The target was a peptide ABC transporter substrate-binding protein from Planctomycetia, possibly a single domain of it.

Target sequence: MVRQISEADWRILRQLEPIARDRFCDRILSEVVGRATDATVGSHERYLAVYRLLEKRDRALSDAFDGLRRSTAFLQLARMRSLGLITEEEFARFSPETRQVVAVFSGDSQA

Starting nanobody, numbered sequentially along the chain: QVQLQESGGGLVQTGGSLRLSCKASGRTSSTLTYAWSRQAPGKQREFVASIRVLFGTTYYSGSVKGRFTVSRDNAKETVYLQMNDLKPEDSAVYYCAASEYAISSDDLEEYDYWGRGTQVTVSS

Structure prediction before any mutation:
Amino acid sequence: MVRQISEADWRILRQLEPIARDRFCDRILSEVVGRATDATVGSHERYLAVYRLLEKRDRALSDAFDGLRRSTAFLQLARMRSLGLITEEEFARFSPETRQVVAVFSGDSQA
Amino acid sequence: QVQLQESGGGLVQTGGSLRLSCKASGRTSSTLTYAWSRQAPGKQREFVASIRVLFGTTYYSGSVKGRFTVSRDNAKETVYLQMNDLKPEDSAVYYCAASEYAISSDDLEEYDYWGRGTQVTVSS
């Protein structure tokens, strides 16, 4: 049973993790802009909406990216892929073994 | 800012079939996960099925697996729930939900947008 990511794949994941995190933040910032510029809502309500949005998304950011370790690498890569935070070209850089394990997690259909 | 509108509910005999639709409008994207949930009178809302738009990945609760199929028409921004071999215990209000942030697609607390629901009633 393969539970450990190879050193080569680990280095790829470490390079991609900050990029994926930044993409997640870009998505959140796009939501913030939408809330902040909603002309149908008053300014105080818009301010509160942005505040509550950031509180909720900070938890999601932490849940997705906290504690990157070799022991959780496949799971974290699967999460990044299923959230659309890495491209298919980036995913193709991983070994066939890693891609197969991750595809089970991120592409899981209970068939 | 996604708006969801369910339709297709109704009354059906045990063993029958229904197809629910969830029309999505507003700021939709390929990073959305859609879920169907249901709530029967006096019971908690429960997860039924989900589909991640990216890759088309689906997931089903154990109680509906093999009988229900979730699918999506990208051109129409519509998610479907095909319900076959319906049983009286499937009677509930069915809700469509969506999120760009659902890591656990079966955790209904991770869904940001919700429809108003559509009633499904399965008679004995």

Nothing was tested at the bench; all structures and effects on binding are a model's predictions.

Should R52F and F55L be made together, the model predicted, recognition of the target would deteriorate sharply. In the binder's CDR2 loop, R52 had rested against target S82, and F55 against target R81 and E88. The variant could not be placed reliably on the target. Losing the ring beside R81 may have mattered, but the two changes were not separated, and the starting nanobody remained the parent sequence.

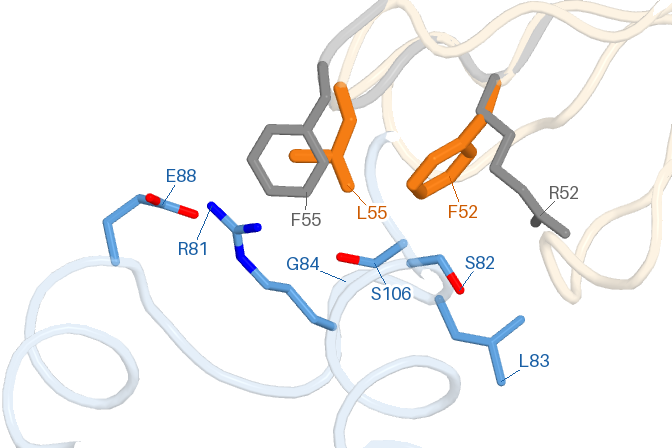
R52F and F55L near target R81, S82 and E88, with old side chains gray, new ones orange and target residues blue. Throughout, dashed lines are the polar contacts of just the one model drawn; some don't hold up in repeat predictions, and the text doesn't count them.

Predicted affinity for the Y101G variant went far down. From CDR3, Y101 had lain against target F24, R27, I28, E31 and R57 and hydrogen-bonded to E31. Glycine has no side chain to offer, and no convincing complex emerged. This single change suggested that the tyrosine was an anchor, with a ring for the nonpolar surface and a hydroxyl for the acid.

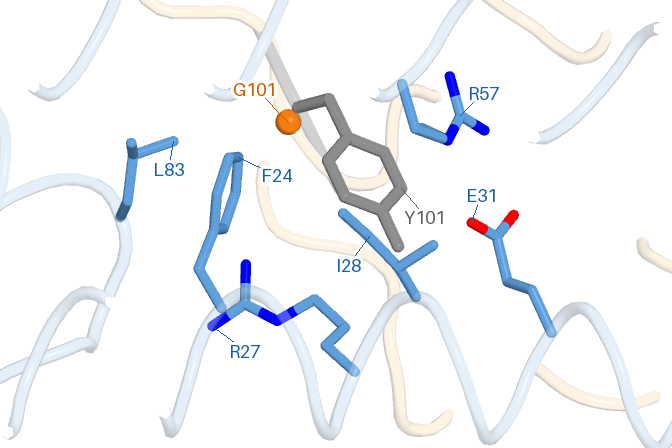
Y101G with target F24, R27, I28, E31 and R57.

With Y59D in place, the binder was expected to bind better. Y59 in CDR2 had leaned on Q110, near the target's C-terminus, whereas the aspartate kept no lasting contact. The contacts did not explain the gain, though they suggested that the one with Q110 was dispensable. This design became the parent sequence.

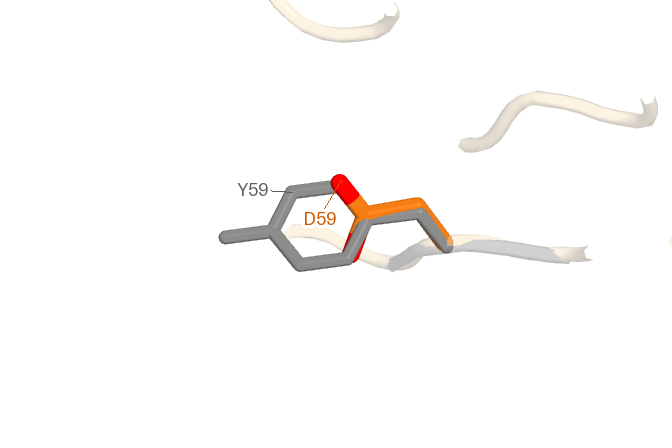
Y59D, with no target residue near enough to be drawn.

Combining L54I and D112E was predicted to weaken recognition greatly. Binder L54 had sat against target S82, while D112 in CDR3 formed salt bridges with target K56 and R57. The variant had no dependable binding mode. Both changes look conservative, but isoleucine branches closer to the backbone and glutamate carries its charge farther out, so either could have spoiled a close fit.

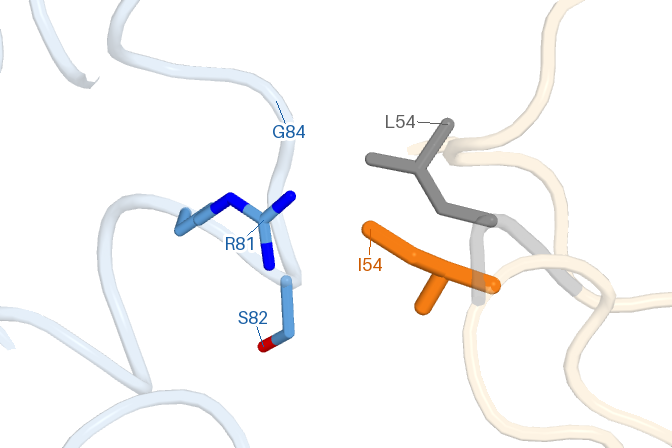
L54I beside target R81, S82 and G84.

Predicted affinity for the Y101M and I103R variant fell steeply. Binder Y101 had hydrogen-bonded to target E31 and the backbone of R27, and I103 had nestled against target D63, A64 and R79. The model found no trustworthy arrangement for the variant. Methionine lacks the ring and hydroxyl, and arginine brought a long, charged side chain close to target R79; either was a plausible cause.

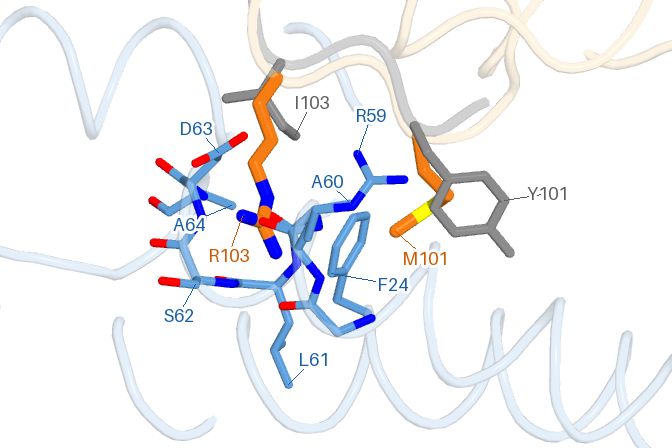
Y101M and I103R with target F24, A60, D63 and A64.

With R52Y and A102L in place, modelled binding was much worse. Binder R52 had only grazed target S82 and L83, and A102 had just reached L83. The variant's position on the target became uncertain. A light contact need not mean spare room, and the ring or the leucine may have crowded this helix.

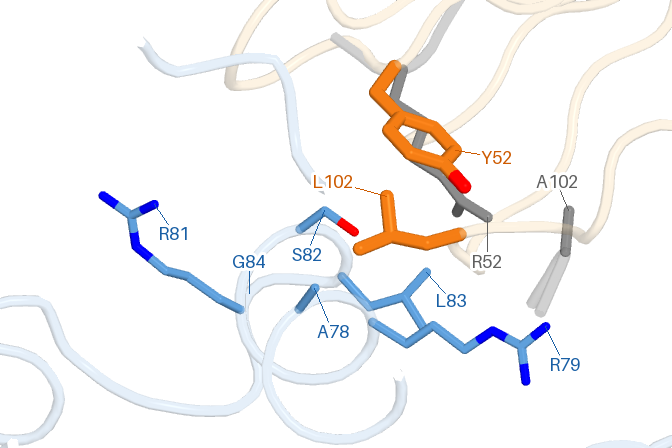
R52Y and A102L near target R79, S82 and L83.

Should Y111D and Y113N both be made, recognition was expected to suffer badly. These CDR3 tyrosines had made only glancing contact with target K56 and E31, respectively, and without them no reliable complex was found. Such slight contacts did not explain the loss. Perhaps one of the rings supported the loop's shape.

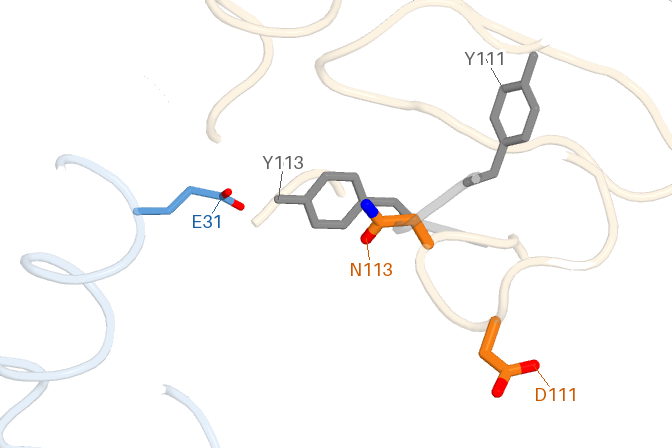
Y111D and Y113N with target E31.

Predicted affinity for the F55Y and E109Y variant went up. Binder Y55 kept the ring against target R81 and S82 and added a hydrogen bond to E88. Where binder E109 had merely brushed target K56, Y109 lay against K56 and R59, with a backbone hydrogen bond to K56. Aromatic rings sit well along lysine and arginine side chains.

Elsewhere, binder T31 met target L83, binder S104 hydrogen-bonded to target R79, and binder D107 formed a salt bridge with target R59. Neither change could claim the gain alone, and both entered the parent sequence.

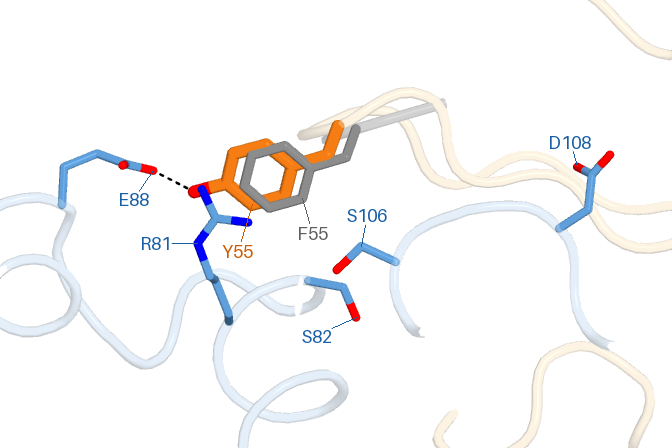
F55Y with target R81, S82 and E88.

With T57V and Y113R in place, the binder was predicted to bind far worse. Binder T57 had touched target S106 and hydrogen-bonded to its backbone, while Y113 lightly met target E31. The variant could not be positioned with confidence. Valine resembles threonine in shape but lacks the hydroxyl, a possible cause that could not be separated from the new arginine.

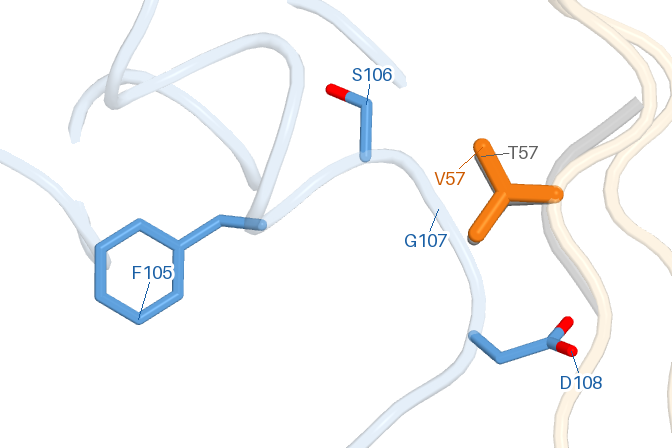
T57V beside target F105, S106 and G107.

Making T57H and T58Y together was predicted to weaken recognition. Binder H57 touched target S82 and S106 but lost threonine's hydrogen bond to the S106 backbone. Binder Y58 reached target D108 and A111, where T58 had made no steady contact, and the bond from binder S104 to target R79 disappeared. The added surface apparently did not repay the lost hydrogen bonds, and the parent sequence was kept.

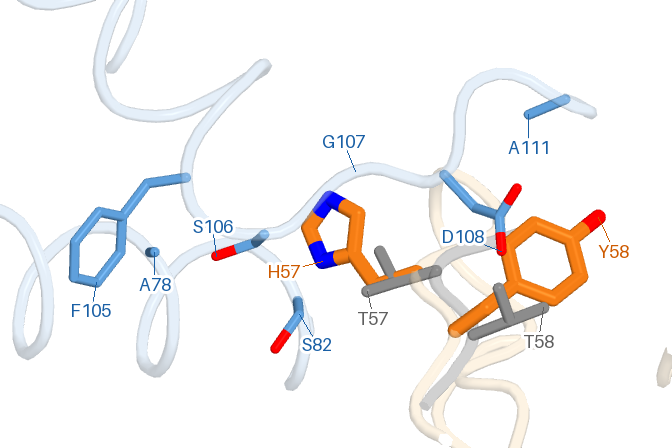
T57H and T58Y with target S82, S106, D108 and A111.

Predicted affinity for the Y55V and Y113G variant dropped a long way, and the model settled on no clear complex. Valine was probably too short to cover target R81 and S82 as binder Y55 had, and it could not replace the hydrogen bond to E88. Glycine at binder position 113 gave up only a faint contact with target E31, but may also have loosened CDR3.

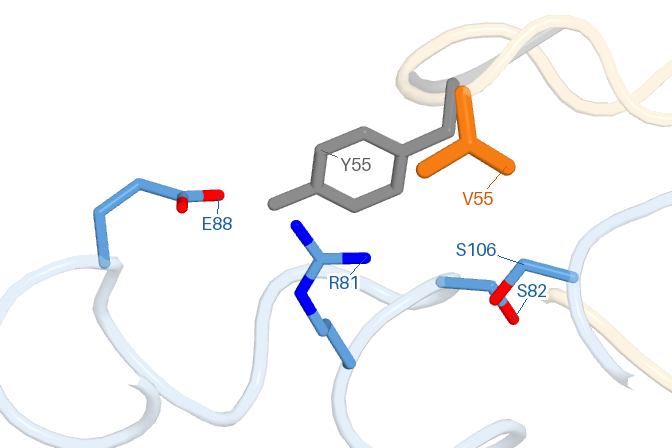
Y55V with target R81, S82 and E88.

With E100R and Y109E in place, expected binding was much poorer. Binder E100 had rested on target R27 and made a backbone hydrogen bond to it, so arginine here risked repulsion. Y109E removed the ring that lay along target K56 and R59. No dependable pose remained. Earlier parent sequences had tolerated E109, which cast more suspicion on E100R without proving it responsible.

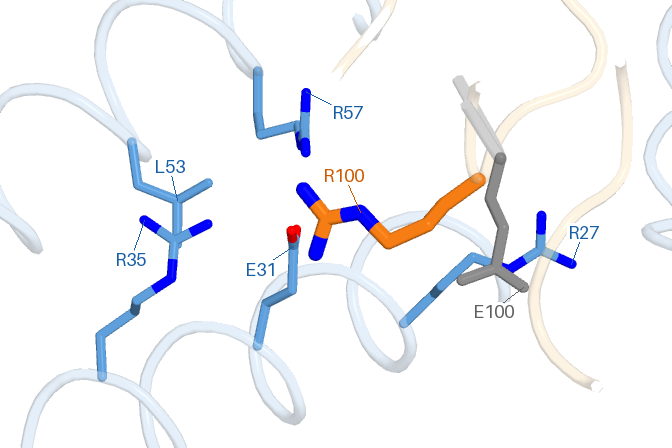
E100R near target R27, E31 and R57.

Should Y55E and Y113K be introduced, the model indicated, recognition would decline severely. Glutamate replaced the binder ring lying against target R81 and S82, and put an acid near target E88, the tyrosine's hydrogen-bond partner. Lysine replaced binder Y113, which only skimmed target E31. The variant found no convincing placement, and repulsion from E88 was one possible reason.

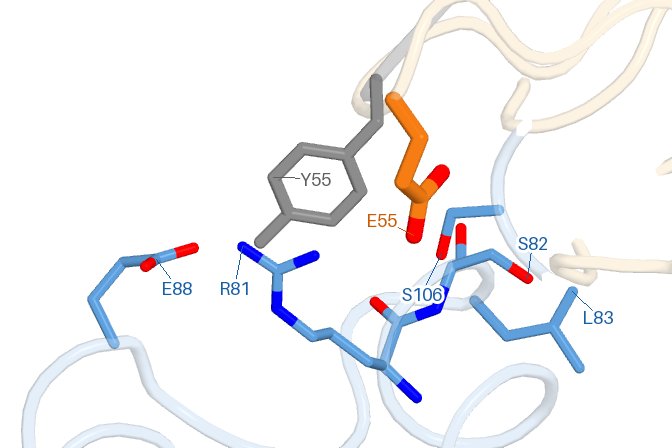
Y55E with target R81, S82 and E88.

Predicted affinity for the I103V and Y113N variant rose greatly. Binder V103 kept isoleucine's contacts with target F24, A60, D63 and A64, added L83, and made a backbone hydrogen bond to R79. The smaller side chain may have let the loop seat more closely. Binder N113 no longer held any contact with the target. The gain came even though binder R52 now lay near target R79, and binder D107 near target D63, both pairs of like charges.

Neither change was isolated, and both joined the parent sequence. Since Y113N was tolerated here, Y111D became the likelier cause of the earlier loss, although the surrounding sequence had changed.

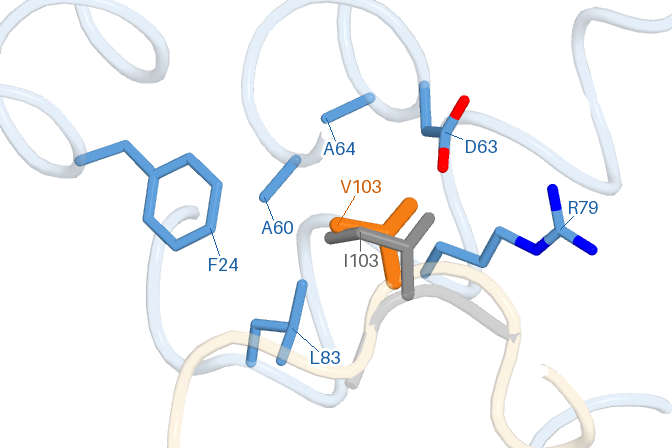
I103V among target F24, A60, D63, A64, R79 and L83.

With E100V and Y101W in place, the binder was modelled as binding far worse, with no reliable pose. Valine removed the acid beside target R27. Tryptophan kept a ring for the surface around target F24 and I28, but it is bulkier and lacks the hydroxyl with which binder Y101 could bond to E31. Aromatic character alone may not have sufficed, though the valine could also have been responsible.

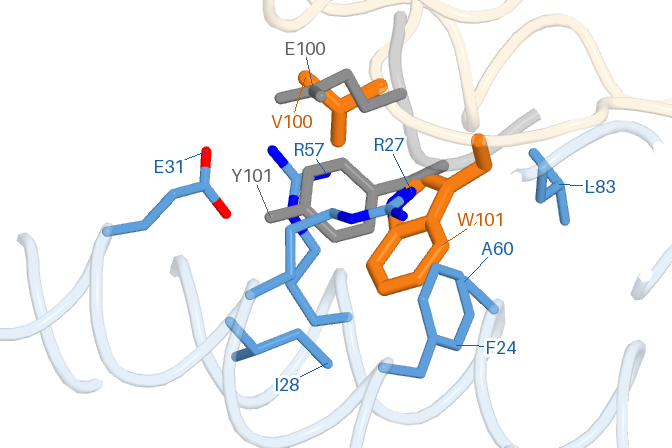
E100V and Y101W with target F24, R27, I28, E31 and R57.

S104I, made alone, was predicted to damage recognition heavily. In the parent sequence, binder S104 had only lightly touched target D63 and R79, yet the variant could not be placed with any certainty. A bulky, nonpolar side chain probably fitted poorly beside these charged residues, or distorted the loop next to binder V103.

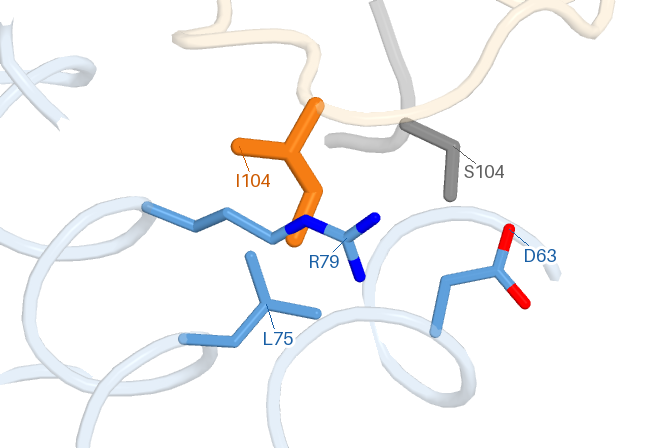
S104I with target D63, L75 and R79.

Predicted affinity for the Y55F and Y101R variant went down sharply, leaving no credible complex. Binder F55 kept a ring but could not hydrogen-bond to target E88. Arginine removed the ring at binder position 101 and put a positive charge near target R27 and R57. Because earlier parent sequences had tolerated F55, Y101R was the likelier cause.

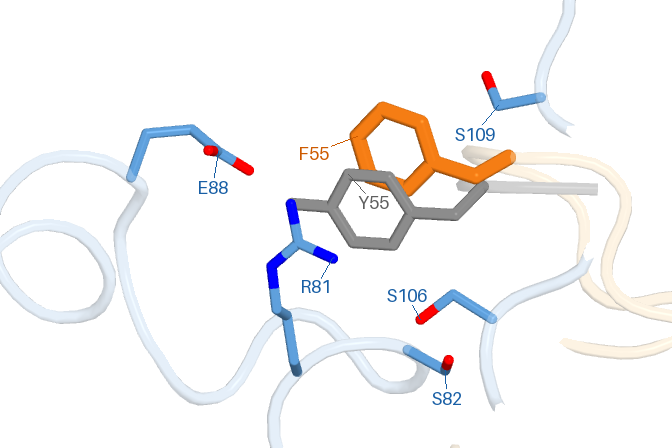
Y55F with target R81, S82, E88 and S106.

With T57S in place, the binder was expected to bind about as well as before. Like threonine, binder S57 touched target S106 and shared a backbone-to-backbone hydrogen bond with it. Its other hydrogen bond shifted from the backbone of S106 to that of F105, and binder Y55 gained a contact with target D108. The hydroxyl seemed to matter more than the methyl group. The parent sequence kept T57.

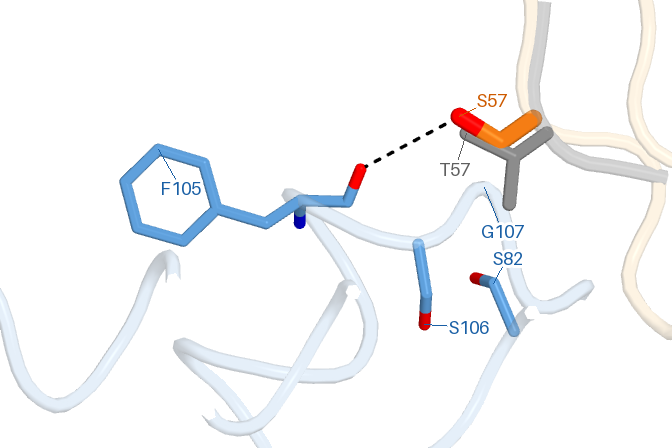
T57S beside target F105, S106 and G107.

The best design overall carried F55Y, Y59D, I103V, E109Y and Y113N. It had a confidently modelled interface and was predicted to bind far better than the starting nanobody.

Its sequence: QVQLQESGGGLVQTGGSLRLSCKASGRTSSTLTYAWSRQAPGKQREFVASIRVLYGTTDYSGSVKGRFTVSRDNAKETVYLQMNDLKPEDSAVYYCAASEYAVSSDDLYEYDNWGRGTQVTVSS

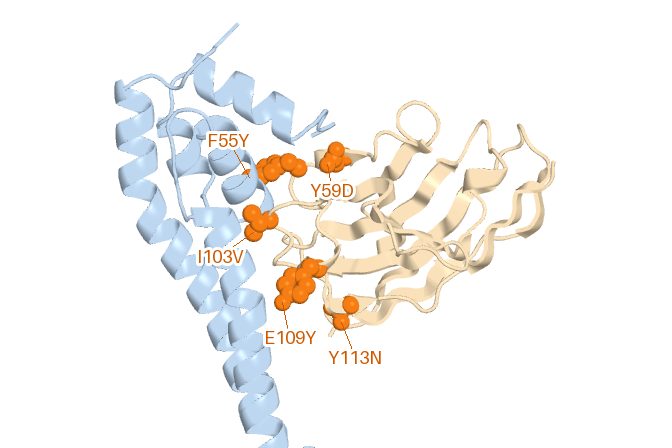
The whole final complex, with the target pale blue, the binder pale orange and side chains that differ from the start as orange spheres.

The predictions favored an interface carried mainly by CDR3. At binder position 101 they favored tyrosine, lying against target F24, R27, I28 and R57 and hydrogen-bonding to E31. They favored a compact nonpolar side chain at 103, against target F24, A60, A64 and L83, and a small polar one at 104. The target's basic residues were met by binder E100 at R27, Y109 at K56 and R59, and D112 at K56 and R57. In CDR2, the favored residues were tyrosine at 55, against target R81 and S82 and bonded to E88, and threonine or serine at 57, bonded to the backbone around target S106. The tyrosines at 59 and 113 appeared dispensable.

The predictions argued against stripping the side chain from binder position 101 or putting a bulky nonpolar one at 104. Less certainly, since these changes came in pairs, they argued against arginine at 100, 101 or 103, losing the ring at 55 or 111, losing the hydroxyl at 57, and crowding the target's helix around S82 and L83.